The binder covers a broad surface of deoxyuridine 5'-triphosphate nucleotidohydrolase from Lactococcus lactis subsp. lactis, where strands bearing hydrophobic side chains are bordered by loops and a short basic helix. The binder, a 93-residue miniprotein, meets this target with two helices and the long loop between them. All structures and binding effects described here are computed predictions, not measurements.

Target sequence: MKIRGFEVVTKYKNAGINIPKRSTEHSAGYDIEAAETVSFAPGEIKLIPTGLKAYMQAGEVLYMYDRSSNPRKKGLVLINSVGVIDKDYYNNPDNEGHMFMQMRNFTDEEVVIEKGERVVQGVFMPFLVADGDENQEKEERTGGFGSTGA

Starting binder: GEERRRELRAEQLALTREFEALVAQLMAVAIRFNAAQGIDVDVDSRGGVLLVNATDMPPLSRDDPLFQEDWRLIDRLADVADRFLAAQQELDQ

A model of the two together, with the target as the first chain:
Amino acid sequence: MKIRGFEVVTKYKNAGINIPKRSTEHSAGYDIEAAETVSFAPGEIKLIPTGLKAYMQAGEVLYMYDRSSNPRKKGLVLINSVGVIDKDYYNNPDNEGHMFMQMRNFTDEEVVIEKGERVVQGVFMPFLVADGDENQEKEERTGGFGSTGA
Amino acid sequence: GEERRRELRAEQLALTREFEALVAQLMAVAIRFNAAQGIDVDVDSRGGVLLVNATDMPPLSRDDPLFQEDWRLIDRLADVADRFLAAQQELDQ
């Protein structure tokens, strides 16, 4: 029975992607690694692929944020500070639910993130809903990255 | 016992509310930060992927107050998540 966790997406099945682990018994965050080496020119914004998709229960969400000390020390920041992955992103027909980290190099030097470097932590949390939420029509997830008109 | 379990569940609810409030604060910091840089950020909450319309960005100081605020809020966020886990681990016993 699958309750919550991570799986490797098809594109990266032979790339040696590690399934995220919590760093200590008392840490809630799962360390998520870069699937490929990515180089950032000064000021550059780029997507770092994870090679992963996440599954979870109804009422849960995966938050991703840059608590890993390595990207902060190198001068990278998540462009929106916190990434949010919904349950219905998993196995969507556009990109299989493949998760990306969009980061900015805020320094005046080149920054390189190597394949296998830990770049963000993911944490599963419940989420709260507004009054009347159950009465609202909701979109079915049919696409991945950029599918909602971005 | 049953009283302790109710206390833990109440604590988790409070921690969930705090976590969501911190996420909202972090997103607000990101909006202010990106706007100051001329970045137009579009958040897709369904996929967790951000689209950015800027392609050429000036460098920033590591000591920029918005970076410091961002990192301070992230550290609090992580602490709240750790406390949520601790409550869950006790409930699972």
């Amino acid at each position: 029975m699958k309750i919550r966790g991570f799986e490797v997406v098809t594109k990266y099945k032979n790339a040696g992607i590690n399934i995220p682990k919590r760093s200590t018994e008392h840490s809630a965050g799962y360390d998520i690694e870069a699937a490929e080496t990515v180089s950032f020119a000064p000021g550059e914004i780029k997507l770092i692929p994870t090679g992963l998709k996440a599954y979870m229960q109804a009422g849960e969400v995966l938050y991703m944020y840059d608590r890993s000390s390595n990207p902060r020390k190198k001068g990278l920041v998540l462009i929106n500070s916190v990434g949010v992955i919904d349950k219905d992103y998993y196995n969507n027909p556009d990109n299989e639910g493949h998760m990306f980290m969009q980061m900015r190099n805020f320094t005046d030097e080149e920054v390189v993130i190597e394949k296998g470097e830990r770049v963000v932590q993911g944490v599963f949390m419940p989420f709260l809903v507004a009054d009347g939420d159950e009465n609202q029509e909701k979109e079915e997830r049919t696409g991945g990255f950029g599918s909602t008109g971005a | 016992g049953e009283e302790r379990r109710r206390e833990l569940r109440a604590e988790q609810l409070a921690l969930t509310r705090e976590f969501e409030a911190l996420v909202a604060q972090l997103m607000a910091v990101a909006i202010r930060f990106n706007a100051a840089q001329g970045i137009d950020v579009d958040v897709d909450s369904r996929g967790g992927v951000l689209l950015v319309n800027a392609t050429d960005m000036p460098p920033l100081s590591r000591d920029d107050p918005l970076f410091q605020e961002d990192w301070r809020l992230i550290d609090r966020l992580a602490d709240v998540a750790d406390r949520f886990l601790a409550a869950q681990q006790e409930l699972d016993q």

Each round mutates the template, the best binder so far, and mutations carry forward only where stated. Residues belong to the binder unless marked as the target's.

## Round 1

Arg46 to Phe is paired with Leu50 to Met. In the loop, Arg46 touches target Thr148 and hydrogen-bonds through its backbone to target Arg141, while Leu50 contacts target Ile79, Asn80 and Gln102.

The predicted outcome is no real change in binding. Phe46 rests on target Asp86, Met50 keeps target Asn80, and Val52 takes over the backbone bond to target Gln102, so gains may offset losses.

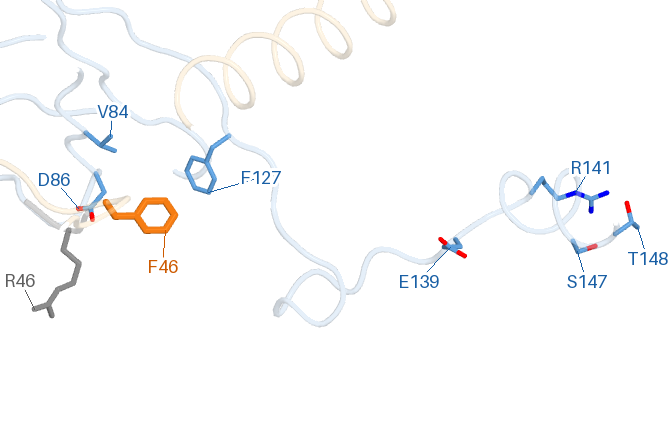
Arg46 to Phe, with the old side chain gray, the new one orange, and target residues including Asp86, Arg141 and Thr148 blue. The close-ups each come from a single predicted structure, whose polar contacts are dashed; the description keeps to bonds found in a majority of the models.

## Round 2

Ser45 to Thr accompanies Asp70 to Gly. Ser45 grazes target Val84 and Asp86; Asp70, in helix 2, hydrogen-bonds to target Ser81.

Relative to the template, the pair seems to leave modelled complex formation unaffected. Thr45 remains peripheral and Gly70 makes no lasting contact, suggesting that the bond to target Ser81 is dispensable.

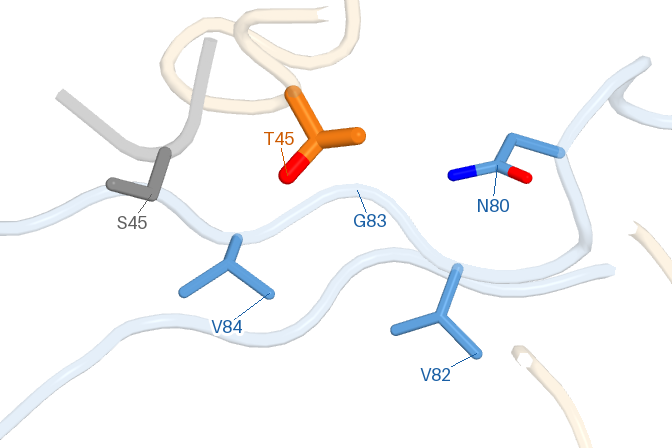
Ser45 to Thr near target Asn80, Gly83 and Val84, with the old binder overlaid on the new pose.

## Round 3

Phe19 to Ile and Asp82 to Leu alter both helices. Phe19 lies against target Tyr63, Val123 and Met125. Asp82 bonds to the backbone of target Ala28 and forms a salt bridge with target Arg67.

Weaker binding is computed. Ile19 no longer reaches target Val123, and Leu82 only leans on target Ala28. Lost aromatic coverage, lost polar bonds or both could be responsible.

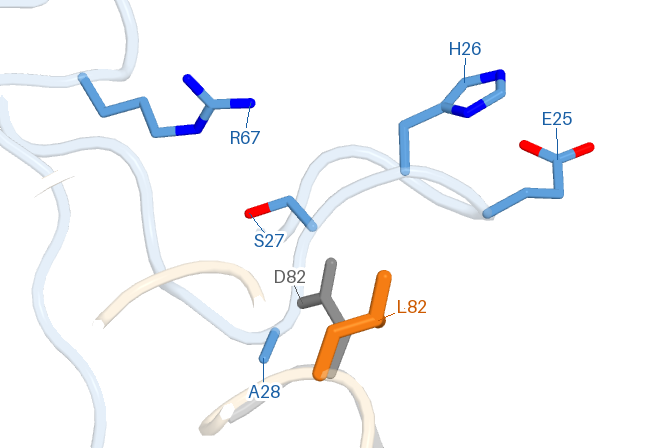
Asp82 to Leu beside target Ala28 and Arg67.

## Round 4

Leu51 to Lys comes with Phe67 to Leu. Leu51, in the loop, touches target Phe145; Phe67, in helix 2, touches target Phe106.

The outcome is a predicted gain in binding, and both mutations enter the template. Lys51 has no stable partner, while Leu67 reaches target Val77 as well as Phe106. Leucine may fit this hydrophobic patch better, and lysine may suit an exposed site. The gain comes despite loss of the Asp82 salt bridge.

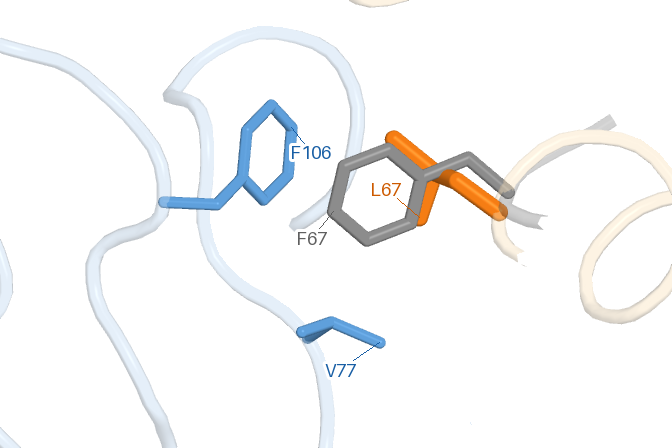
Phe67 to Leu beside target Val77 and Phe106.

## Round 5

Asn34 to Glu is combined with Leu60 to Val. Asn34, in helix 1, touches target Ile79 and bonds to its backbone. Leu60, in the loop, covers target Arg104 and Phe106, pairing backbones with the latter.

Complex formation appears unaffected in the prediction. Glu34 bonds to the backbone of target Asn80 instead. Val60 gives up the packing but keeps the backbone pairing, which may be what matters here.

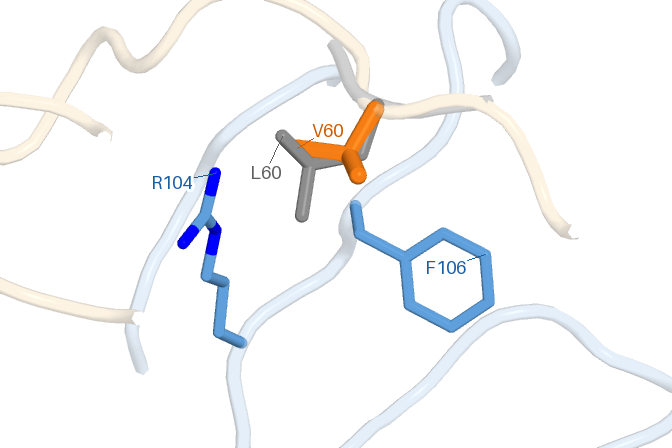
Leu60 to Val beside target Arg104 and Phe106.

## Round 6

Trp71 to Glu and Leu77 to Met both fall in helix 2. Trp71 rests on target Arg72 and Phe106, and Leu77 on target Tyr65.

Computed binding is unaltered. Glu71 touches target Ser69 and forms a salt bridge with target Arg72, plausibly compensating for the lost ring. Met77 preserves the hydrophobic contact.

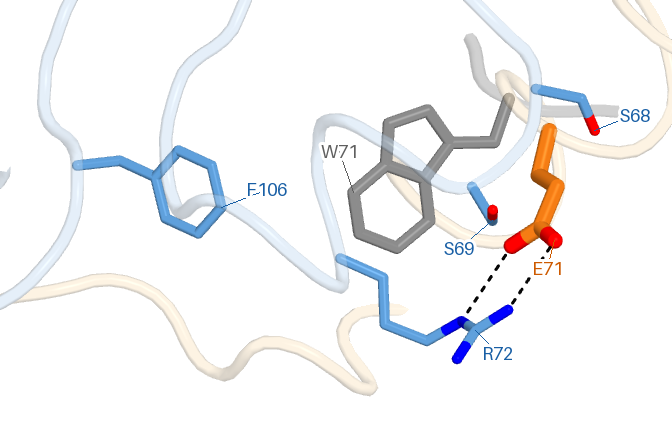
Trp71 to Glu among target Ser69, Arg72 and Phe106.

## Round 7

Leu50 to Ala is tested with Leu60 to Val. The Leu50 side chain lies on target Ile79 and Asn80, and that of Leu60 on target Arg104 and Phe106.

The predicted result is a gain in binding, and both mutations are kept. The smaller residues shed that packing yet retain their backbone bonds to target Gln102 and Phe106, and Val41 now meets target Ile79. Less bulk may let the loop settle. Round 5 hints that Ala50 matters more, but does not isolate it.

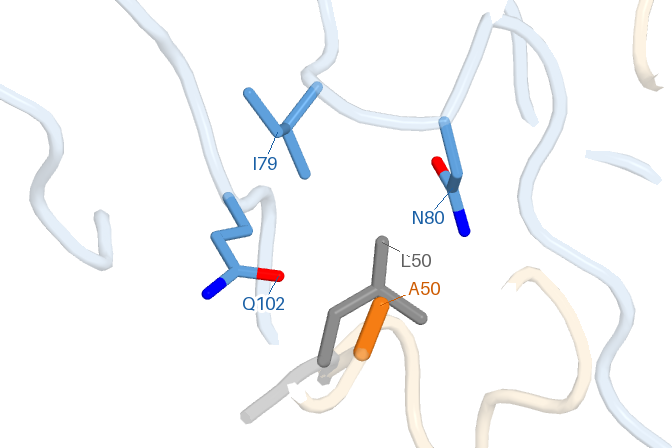
Leu50 to Ala beside target Ile79, Asn80 and Gln102.

## Round 8

Val49 to Asn is paired with Leu77 to Gln. Val49, in the loop, sits against target Leu47, Phe100 and Phe145; Leu77 touches target Tyr65.

Relative to the template, the pair is predicted to disfavor complex formation. Asn49 only skims target Leu47 and Gln102, while Gln77 stays on target Tyr65. Polar amides probably suit these hydrophobic neighbors poorly.

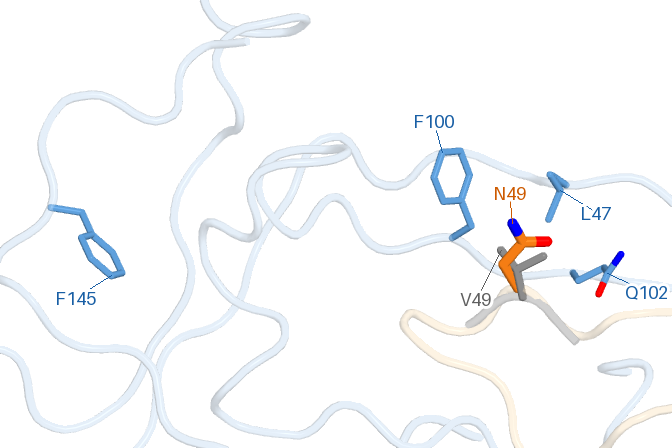
Val49 to Asn near target Leu47, Phe100, Gln102 and Phe145.

## Round 9

Val23 to Trp accompanies Val49 to Trp. Val23, in helix 1, touches target Tyr63, and Val49 occupies the patch around target Leu47 and Phe100.

The computation gives weaker binding. Trp23 extends to target Val82 and Val84, and Trp49 contacts target Leu47, Phe100 and Gln102, while Arg46 leaves target Tyr89. Either ring may be too large for the binder to sit as before.

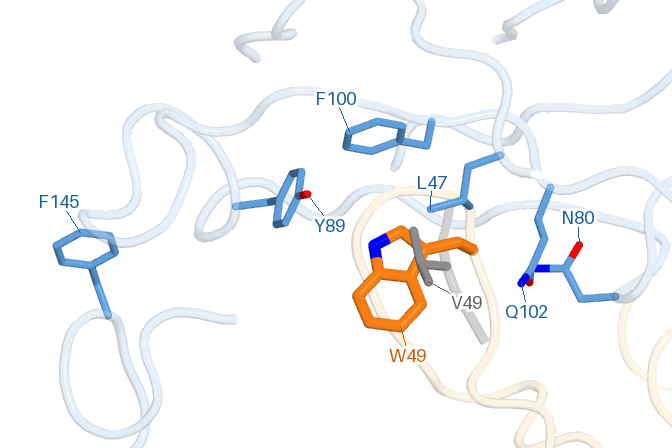
Val49 to Trp among target Leu47, Phe100 and Gln102.

## Round 10

Met27 to His comes with Met57 to Gly. Met27, in helix 1, brushes target Val82 and Val84. Met57, in the loop, pairs backbones with target Gly43 and lies against target Ile45, Ile79 and Arg104.

A gain in binding is predicted, and this variant becomes the template. His27 hydrogen-bonds to the backbone of target Val82. Gly57 keeps its pairing and adds a backbone bond to target Arg104, while Ile39 picks up target Ile45. Either new hydrogen bond could outweigh the lost methionine packing.

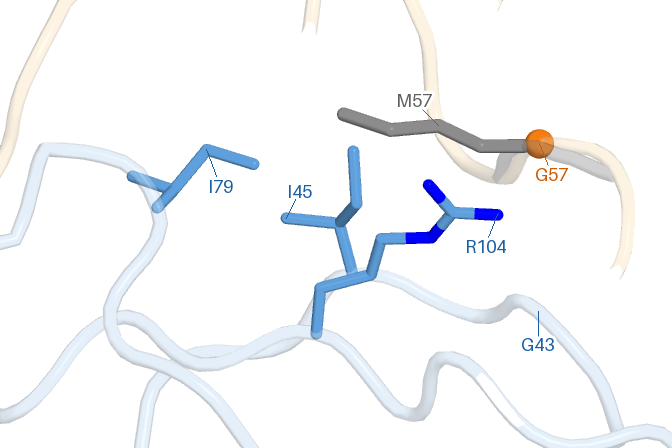
Met57 to Gly near target Gly43, Ile45, Ile79 and Arg104.

## Round 11

Pro59 to Leu is combined with Asp70 to His. Pro59, in the loop, touches target Asp108. Asp70 bonds to target Ser81 but sits near the like-charged target Asp66.

Modelled complex formation seems unaffected. Leu59 adds target Pro42 and Thr107, and His70 bonds to target Asp66 and Ser81. Losses elsewhere, including the Gly57 bond to target Arg104, may cancel these additions.

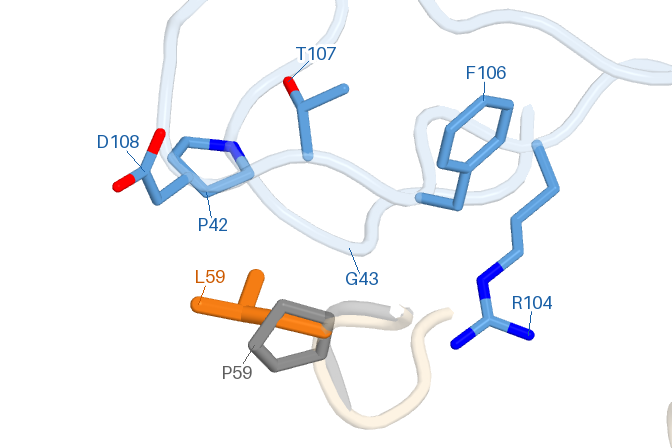
Pro59 to Leu beside target Pro42, Thr107 and Asp108.

## Round 12

Asp70 to Asn and Gln89 to Glu move a charge along helix 2. Asp70 neighbors target Asp66 and Ser81; Gln89 bonds to the backbone of target Glu25.

Binding is computed to be unaltered. Asn70 holds target Ser81 without the charge repulsion, whereas Glu89 loses its bond. The effects may be small or may balance.

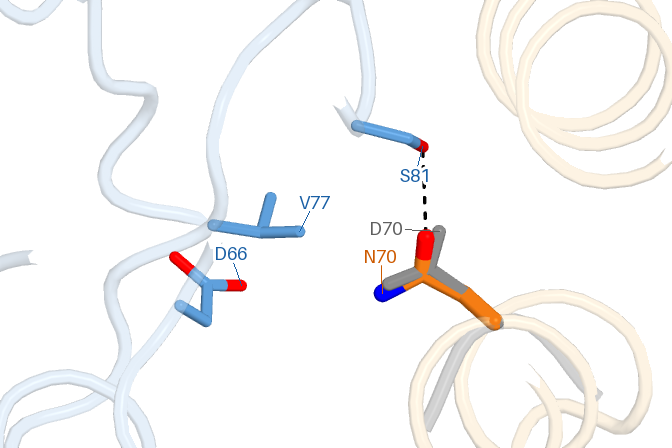
Asp70 to Asn near target Asp66, Val77 and Ser81.

## Round 13

Leu26 to His is tested with Gly47 to Asp. Leu26, in helix 1, touches target Val82, and Gly47, in the loop, pairs backbones with target Phe100.

The predicted outcome is a loss of binding. His26 touches target Ser81 and Val82. Asp47 meets target Tyr89 but loses the pairing, and Val49 also leaves target Phe100. The loop may need glycine here to hold its shape, though His26 could contribute.

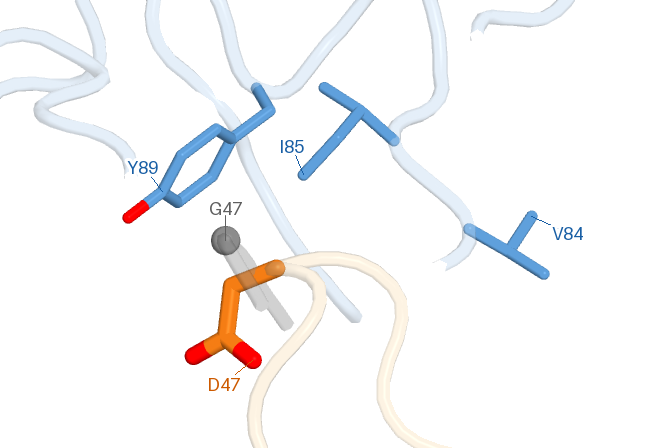
Gly47 to Asp beside target Val84, Ile85 and Tyr89.

## Round 14

Thr55 to Phe accompanies Asp70 to Lys. Thr55, in the loop, pairs backbones with target Ile45; Asp70 bonds to target Ser81.

Against the template, the pair seems to disfavor modelled complex formation. Lys70 bonds to the backbone of target Asn80. Phe55 lies on target Gly43, Ile45 and Arg104, but the backbone pairings at positions 55 and 57 disappear, a plausible cost that cannot be separated from the lysine's effect.

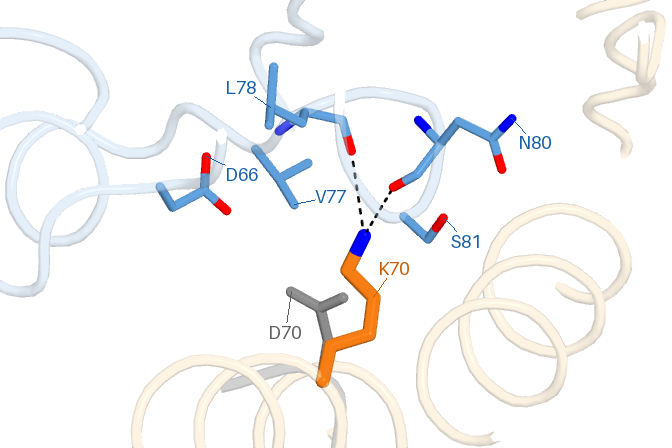
Asp70 to Lys near target Asp66, Asn80 and Ser81.

## Round 15

Val23 to Met is paired with Gly57 to Trp. Val23 touches target Tyr63 and Val82, and the Gly57 backbone bonds to target Gly43 and Arg104.

Much weaker binding is computed. Met23 keeps the same partners. Trp57 presses on target Gly43 and Glu44 and loses the backbone pairing, while His27 and Ser45 lose their bonds to the target. Added bulk at either site may displace the binder more widely.

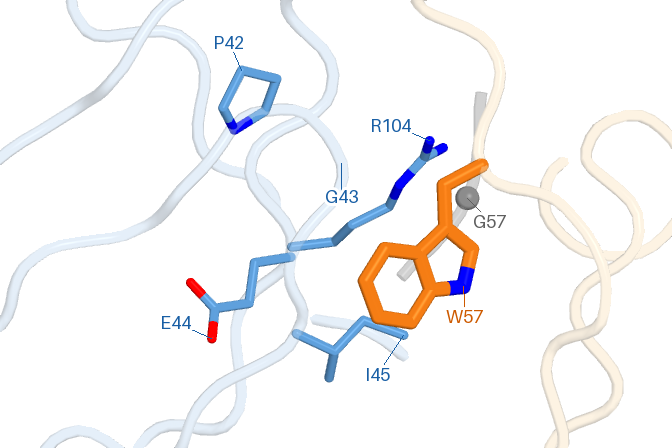
Gly57 to Trp beside target Gly43, Glu44 and Arg104.

## Round 16

Ala30 to His comes with Gly48 to Leu. Ala30, in helix 1, sits on target Asn80; Gly48, in the loop, lightly contacts target Met64, Ile85, Phe100 and Gln102.

A loss of binding is predicted. His30 bonds to the backbone of target Leu78 and Ile79, and Leu48 touches target Val84, but Gln37, Val41 and Val43 lose contacts. The larger side chains may push their neighbors off the surface.

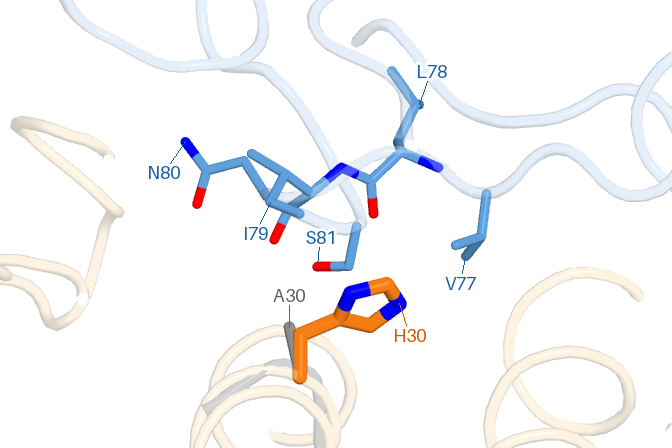
Ala30 to His beside target Leu78, Ile79, Asn80 and Ser81.

## Round 17

Ala54 to Leu is combined with Asp82 to Leu. Ala54, in the loop, grazes target Ile45, and Asp82 bonds to the backbone of target Ala28.

Predicted complex formation seems unaffected. Leu54 stays marginal, and Leu82 trades the bond for packing against target His26 and Ser27. This points toward Phe19 to Ile as the cost in round 3, although Asp82 then also had a salt bridge to lose.

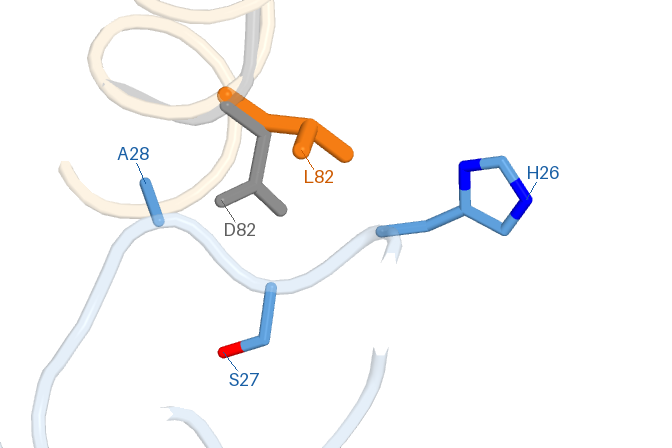
Asp82 to Leu beside target His26, Ser27 and Ala28.

## What the predictions favor

The best design is the round 10 template, carrying Met27 to His, Leu50 to Ala, Leu51 to Lys, Met57 to Gly, Leu60 to Val and Phe67 to Leu. It is predicted to bind far better than the start, with a confidently modelled interface.

Final binder: GEERRRELRAEQLALTREFEALVAQLHAVAIRFNAAQGIDVDVDSRGGVAKVNATDGPPVSRDDPLLQEDWRLIDRLADVADRFLAAQQELDQ

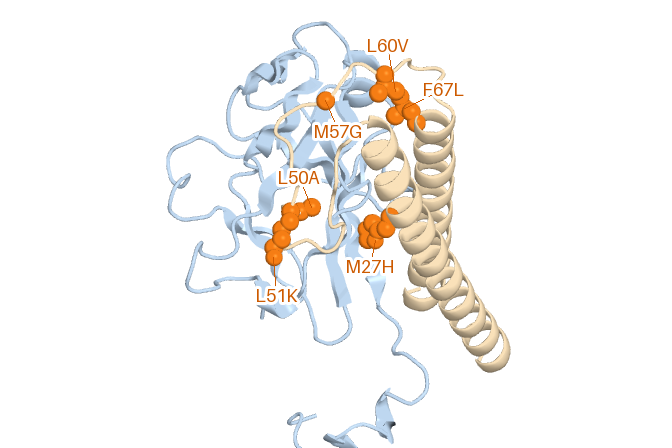
The final complex, with the target pale blue, the binder pale orange and side chains that differ from the start as orange spheres.

On the helices, the predictions favor hydrophobic coverage: Phe19 and a compact Val23 on target Tyr63, Ile74 and Leu77 on target Tyr65, Phe84 on target Met125, and Leu67 on target Phe106. His27 supplies a hydrogen bond to the target backbone. Positions 70, 71 and 82 appear more permissive.

In the loop, the predictions favor small residues that let the backbone bond to the target, namely Gly47, Ala50, Thr55, Gly57 and Val60, with a small hydrophobic side chain at 49. Because mutations come in pairs, individual assignments remain inferences. The changes to avoid appear to be losing the ring at 19, adding polarity at 26, 49 or 77, and adding bulk at 23, 30, 47 to 49, 55 or 57, especially where new packing costs a backbone hydrogen bond.